The target was a phasin domain-containing protein from Sphingobium. Phasins are known for coating the granules in which bacteria store polyester. The target sequence was: MSKADSPMPLSKNAAQTVVTDLNMAYAKLDDLLAHTLRASANMIEVGRSMGLDPLSGQKIFSDLTRCTNAILQSRQSLVEAHSKAHRIRKRSEVADENLFGCPREKMQSGKAGVPSLFGDMPGSAAA

The site lay along neighbouring helices and the loop between them, where a largely hydrophobic surface was bordered by polar and charged side chains. The starting binder was a helical miniprotein of 80 residues: MFYDKVNVDNDDPEEQIKDLFELLESLRNSKSKTNRRVYKILKKYVGTKEEFKKMFSLLEARLSFLKALLRLIKWVLKKS

Every structure and effect described here was computed, and none was measured. The binder met the target mainly through its second and fourth helices, with further contacts from the third helix and the loop after it. Each round made substitutions in the parent sequence, meaning the best design up to that point.

## Round 1: positions 61, 64 and 69

With A61I, S64T and L69R, recognition of the target was predicted to deteriorate. In the parent, these fourth-helix residues had rested against the target, Ala61 on Ile71, Ser64 on Arg66 and Cys67, and Leu69 on Met43. The variant gave no reliable model of the complex. Branched side chains may have crowded the first two positions, and arginine brought a charge to a hydrophobic contact, but the effects could not be separated.

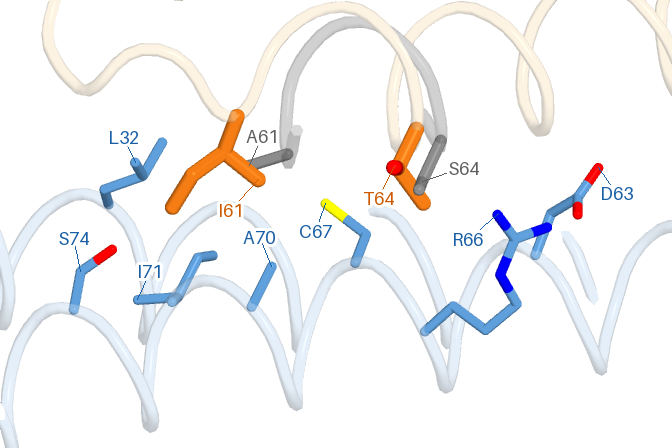
A61I and S64T near target Arg66, Cys67, Ala70 and Ile71, with old side chains in gray, new ones in orange and target residues in blue. The close-ups each come from a single predicted structure, whose polar contacts are dashed; a bond that most other predictions lack is treated as absent in the text.

## Round 2: positions 35, 61, 64 and 72

On this prediction, N35T, A61F, S64L and L72K together made binding weaker. The binder's Asn35 had only grazed target Met50, whereas its Leu72 had lain against target Met43 and Ile60. Again, no dependable complex emerged. As in round 1, positions 61 and 64 grew while a leucine became charged, so crowding and the cost of burying a charge were both plausible causes.

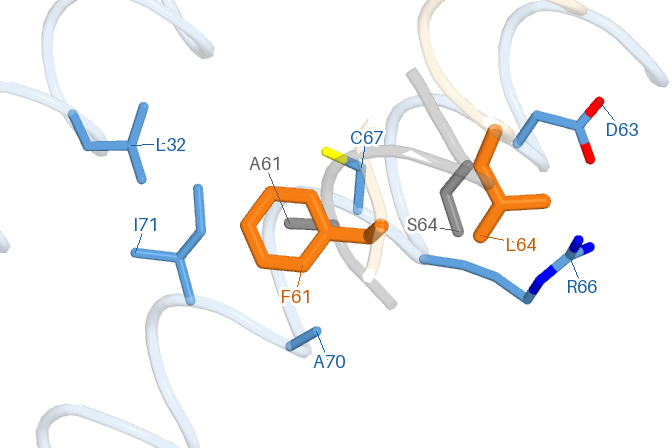
A61F and S64L beside target Arg66, Cys67, Ala70 and Ile71.

## Round 3: positions 42, 56, 60 and 71

The calculation placed the combination of L42M, F56L, E60F and R71W below the parent sequence. Binder Leu42 had scarcely reached target Met43, but Phe56 had covered target Leu32 and His35, and Glu60 had touched target Ala70. The binder's Arg71 had lain along target Lys59 and Ile60, close to the lysine's like charge, and formed a salt bridge with Asp63. Tryptophan could not supply that bridge, but with four changes and no trustworthy pose, the cause remained open.

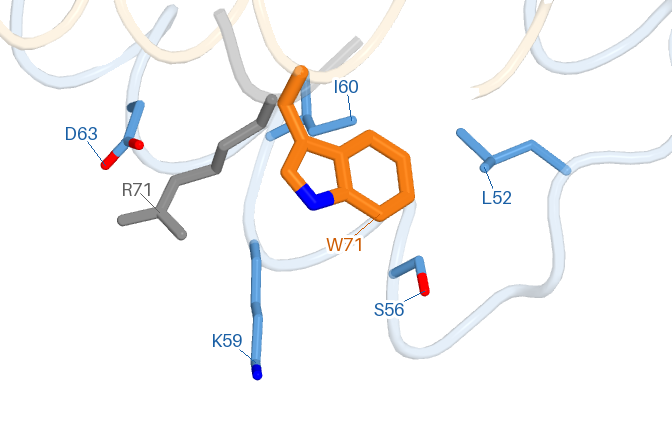
R71W with target Lys59, Ile60 and Asp63.

## Round 4: position 56

What F56R did to predicted binding was reduce it. This single change, in the loop before the binder's fourth helix, left the model unable to settle on a complex. Phenylalanine had offered a flat, nonpolar face to target Leu32 and His35, and a flexible, charged arginine was probably a poor replacement there.

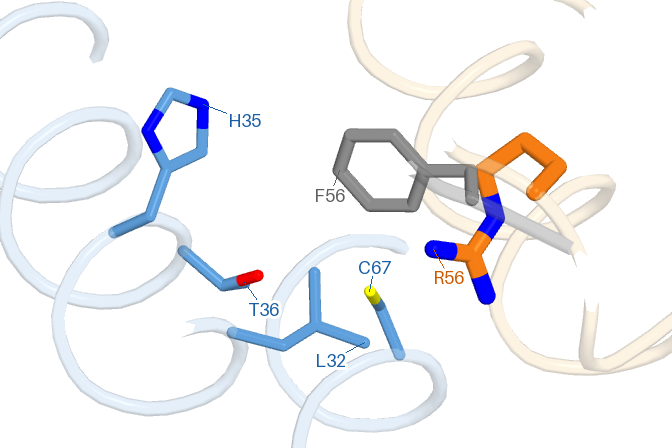
F56R near target Leu32, His35, Thr36 and Cys67.

## Round 5: position 65

With F65M, modelled recognition continued essentially unaltered. From the fourth helix, the binder's Phe65 had reached target Ala39, Met43, Leu64 and Cys67. Methionine kept only Leu64 and Cys67, while binder Met55 picked up target Leu32. A flexible hydrophobic side chain apparently served about as well as the ring, and the parent was retained.

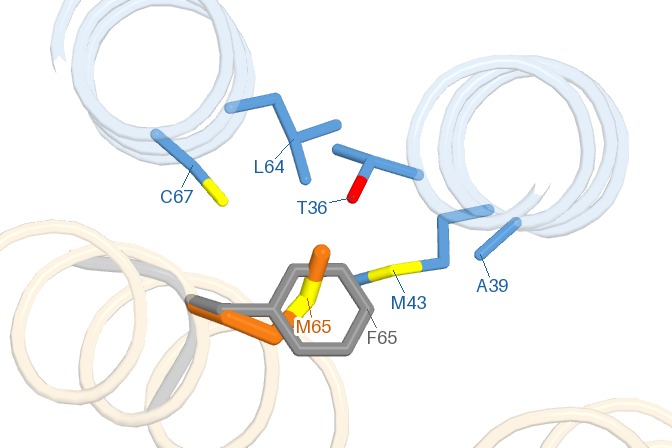
F65M among target Ala39, Met43, Leu64 and Cys67.

## Round 6: position 67

K67N was predicted to make binding much stronger. The binder's Lys67, on the fourth helix, had barely brushed target Asp63, whereas asparagine settled against it. A short, neutral amide may have fitted this polar edge better than a long, mobile lysine, although so modest a change in contact did not explain the size of the gain. The variant became the parent sequence.

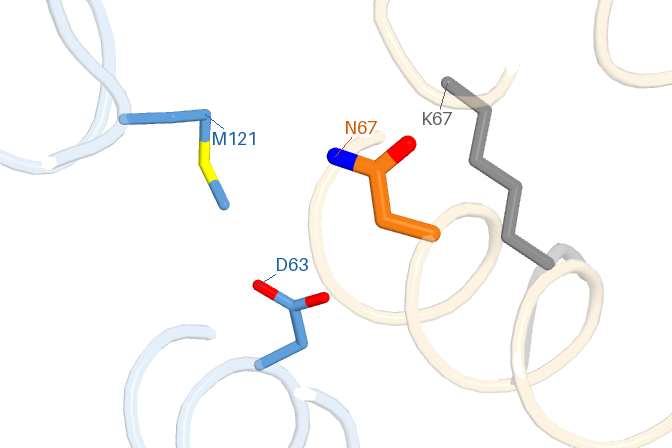
K67N with target Asp63 and Met121.

## Round 7: position 38

The prediction put V38Y far below the new parent. Val38, on the binder's second helix, had sat against target Val46, and with tyrosine no credible pose was found. Two valines can meet where helices approach closely, and there was probably too little room for a large ring with a hydroxyl group.

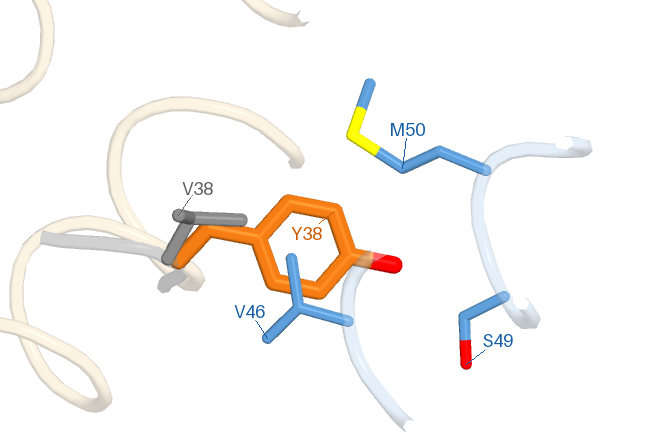
V38Y beside target Val46, Ser49 and Met50.

## Round 8: positions 58, 64 and 72

Together, L58F, S64A and L72I sharply reduced predicted binding. In the binder's loop, Leu58 had touched target Ile71 and Ser74, while phenylalanine reached Leu29, Leu32 and Ile71. Ala64 preserved the serine's contacts with target Arg66 and Cys67. Ile72 kept target Met43 and Ile60 but lost Val46, which Leu72 had reached in this parent. Elsewhere, binder Leu42 gained target Met43, and binder Ala61 lost target Ile71.

Isoleucine branches closer to the backbone than leucine and may have fitted less well, but these small shifts did not clearly account for so large a drop.

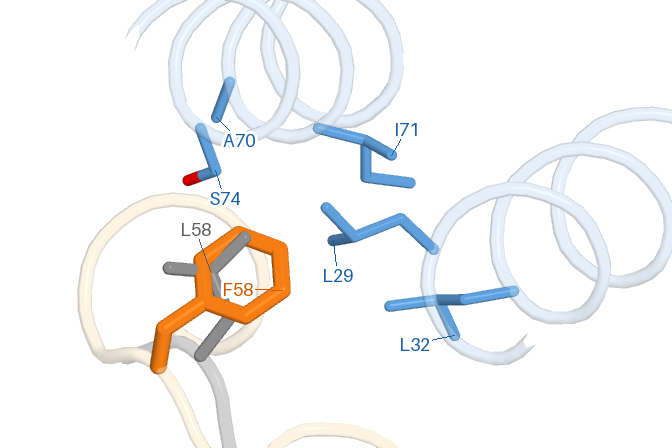
L58F among target Leu29, Leu32, Ile71 and Ser74.

## Round 9: position 65

With F65Q, recognition was expected to deteriorate severely. In this parent, the binder's Phe65 had been surrounded by target Thr36, Ala39, Met43, Leu64 and Cys67, and the variant could not be placed with confidence. Glutamine is about the size of the methionine tolerated in round 5, so polarity was the likelier problem. A buried amide gives up hydrogen bonds to water and finds few replacements among nonpolar neighbours.

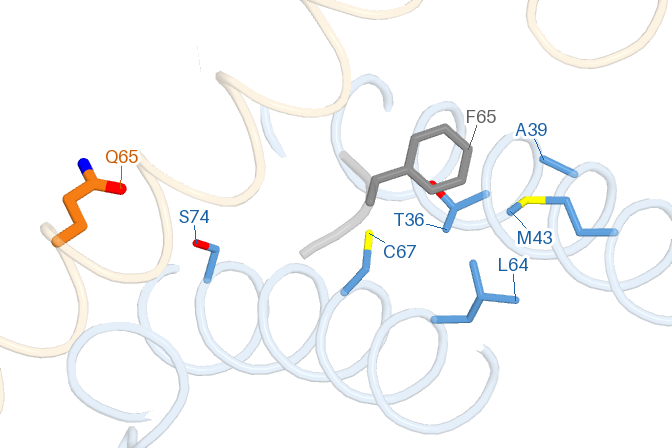
F65Q laid onto the parent's pose, with target Thr36, Ala39, Met43, Leu64 and Cys67.

## Round 10: positions 45, 58, 65 and 75

On this prediction, Y45H, L58F, F65M and W75F together made binding stronger. On the binder's second helix, His45 kept the tyrosine's backbone hydrogen bond to target His35, its hydrogen bond to Asn42 and its packing on Arg38 and Ala39, with less side-chain contact at His35 and Asn42. Phe58 extended the leucine's reach from target Ile71 and Ser74 to Leu29, Leu32 and Ala70.

Binder Met65 again held only target Leu64 and Cys67. Phe75 stayed on target Met50 and Leu52, giving up the tryptophan's contact with Gly51 and hydrogen bond to Asp53. Binder Phe56 gained target Cys67, while Ala61 lost target Ile71. Broader hydrophobic coverage by the loop may have helped, though no substitution could be credited alone. All four were carried forward.

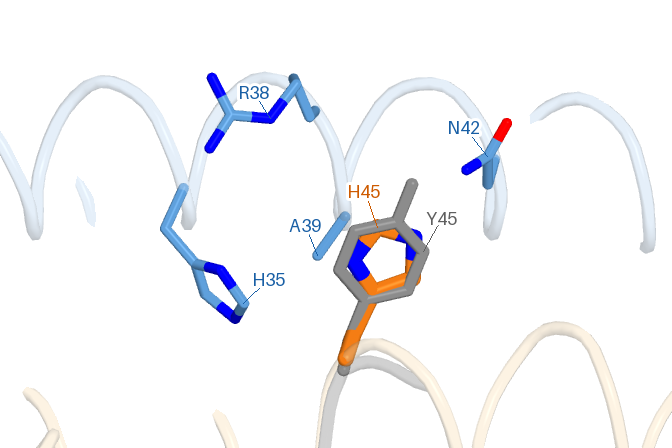
Y45H with target His35, Arg38, Ala39 and Asn42.

## Round 11: positions 56, 65 and 68

The calculation ranked the variant with F56V, M65K and A68E far below the parent sequence. Binder Phe56 had spanned target Leu32 and Cys67, Met65 had touched target Leu64 and Cys67, and Ala68 had faced target Leu64. No reliable complex remained. Shrinking the ring and introducing two charges at a hydrophobic surface could each have contributed.

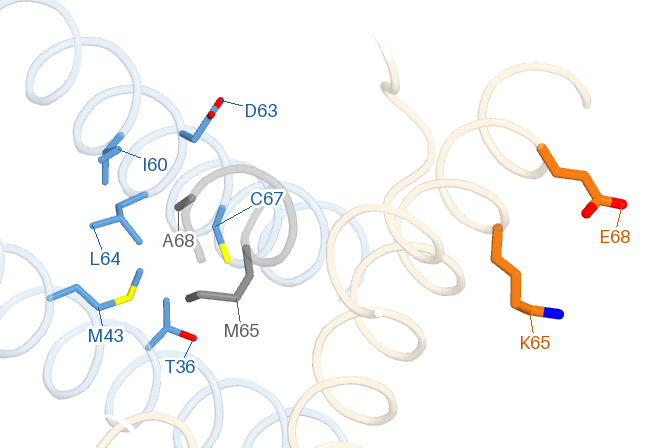
M65K and A68E laid onto the parent's pose, near target Met43, Asp63, Leu64 and Cys67.

## Round 12: positions 58, 64 and 80

The joint effect of F58I, S64A and S80N on predicted binding was to improve it. Binder Ile58 kept target Leu29 and Ile71 but released Leu32, Ala70 and Ser74. Ala64 retained target Arg66 and Cys67, and the terminal Asn80 just reached target Met50, where serine had made no lasting contact. Alanine favors a helix more than serine does, which may have helped, but the contacts offered no clear explanation. All three entered the parent sequence.

Both L58F and S64A had now appeared in improved designs. That left L72I as the main suspect in round 8, although it was never tested alone.

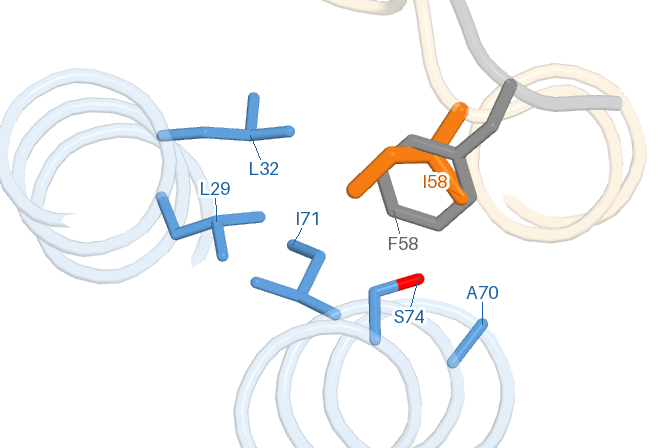
F58I among target Leu29, Leu32, Ala70, Ile71 and Ser74.

## Round 13: positions 41, 56 and 80

With I41M, F56L and N80G, modelled recognition deteriorated greatly. Binder Ile41 had lain on target Asn42 and Val46, Phe56 on target Leu32 and Cys67, and Asn80 only lightly on target Met50. The variant yielded no convincing pose. Loss of the ring at position 56 was a reasonable suspect, given rounds 3, 4 and 11, but the other changes could not be excluded.

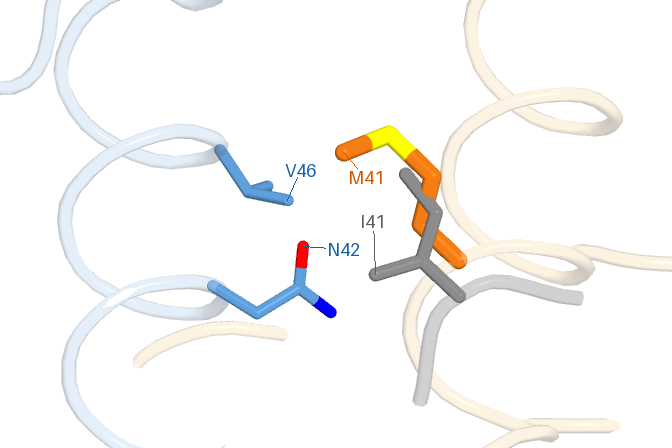
I41M beside target Asn42 and Val46.

## Round 14: position 55

M55K was predicted to leave binding about the same. Met55, on the binder's third helix, had touched target His35. Lysine kept that contact, added Leu32 and formed a salt bridge with Asp31. Exposed salt bridges often yield little because water already stabilizes both charges, which may be why the added contacts brought no gain. The substitution was not kept.

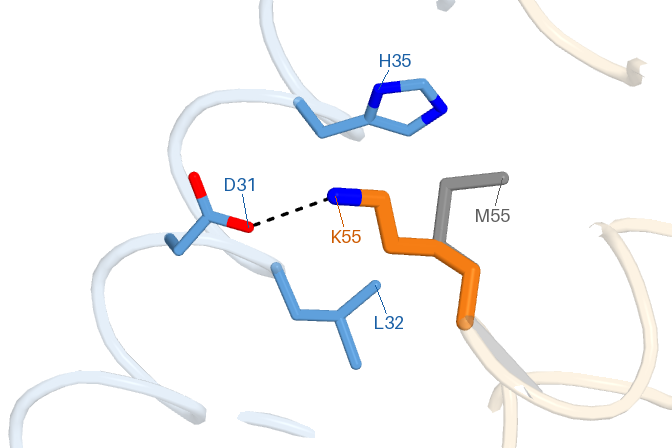
M55K with target Asp31, Leu32 and His35, the old binder laid onto the new pose.

## Round 15: position 45

The prediction placed H45Y level with the parent sequence. The restored tyrosine made the same hydrogen bonds to target His35 and Asn42, kept the packing on Arg38, Ala39 and Asn42, and added packing on His35. Either polar ring seemed to suit this spot, suggesting that round 10 owed its gain mainly to other substitutions. The binder kept His45.

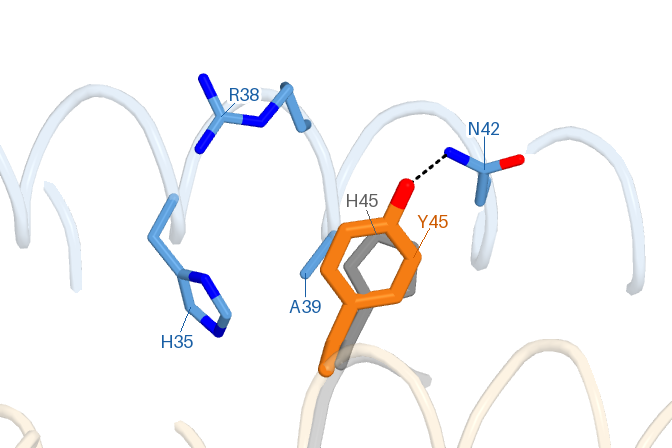
H45Y with target His35, Arg38, Ala39 and Asn42.

## Round 16: positions 56, 65 and 79

What F56W, M65Q and K79M did to predicted binding was reduce it greatly. Binder Phe56 and Met65 had shared target Cys67 and touched Leu32 and Leu64, respectively. Binder Lys79 had lain along target Met50 and donated a hydrogen bond to its backbone, which a methionine side chain cannot do. The complex could no longer be modelled reliably. Glutamine at position 65 had been damaging alone in round 9, so this result said little about the tryptophan or the lost hydrogen bond.

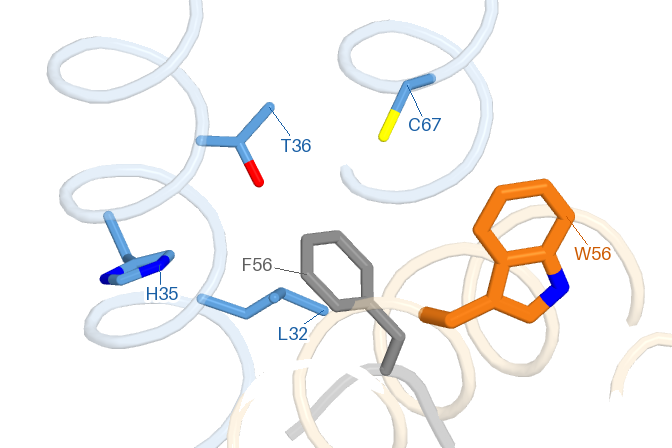
F56W laid onto the parent's pose, near target Leu32, His35, Thr36 and Cys67.

## Round 17: position 41

With I41M alone, predicted recognition continued essentially unaltered. On the binder's second helix, methionine kept the isoleucine's contact with target Asn42 but lost Val46, while binder His45 gained packing on target His35. The parent was retained. This tolerance pointed to F56L or N80G in round 13, and more plausibly to F56L, since Asn80 had hardly touched the target.

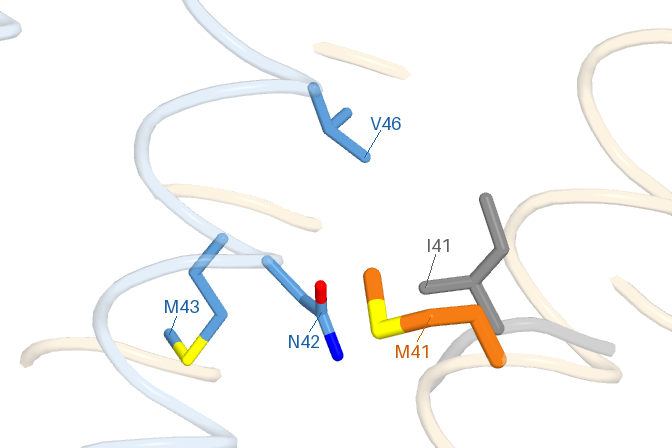
I41M with target Asn42, Met43 and Val46.

## The resulting design

The best design was the one from round 12, which had a confidently modelled interface and was predicted to bind far better than the start. It carried Y45H, L58I, S64A, F65M, K67N, W75F and S80N: MFYDKVNVDNDDPEEQIKDLFELLESLRNSKSKTNRRVYKILKKHVGTKEEFKKMFSILEARLAMLNALLRLIKFVLKKN

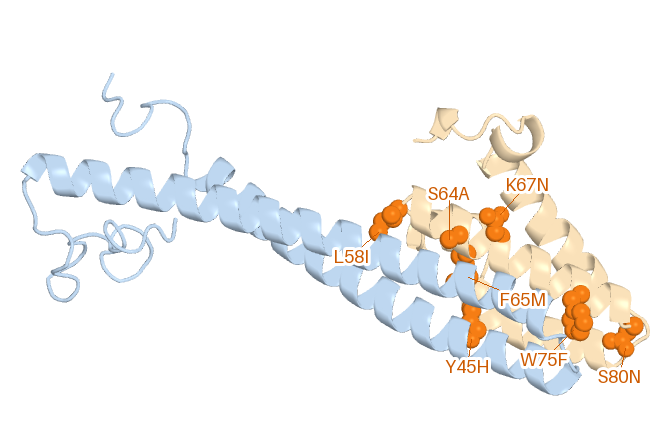
The whole final complex, with the target in pale blue, the binder in pale orange and side chains that differ from the start as orange spheres.

The predictions favored a hydrophobic binder face, with Phe56 against target Leu32 and Cys67, isoleucine at 58 against Leu29 and Ile71, and methionine or phenylalanine at 65 against Leu64 and Cys67. Binder Leu69, Leu72, Phe75 and Val76 continued that face across target Met43, Val46, Ile60, Met50 and Leu52. Small side chains appeared to suit the close approaches, namely valine at binder position 38 and, on less direct evidence, alanine at 61, 64 and 68.

At the polar margins, the predictions favored asparagine at binder position 67 beside target Asp63, the only substitution to give a gain by itself, and histidine or tyrosine at 45 for hydrogen bonding to target His35 and Asn42. Binder positions 41 and 55 allowed some variation. The predictions argued most clearly against a bulky ring at 38, a polar side chain at 65 and replacement of Phe56, and more tentatively against changing Leu72 or placing charges within the hydrophobic face.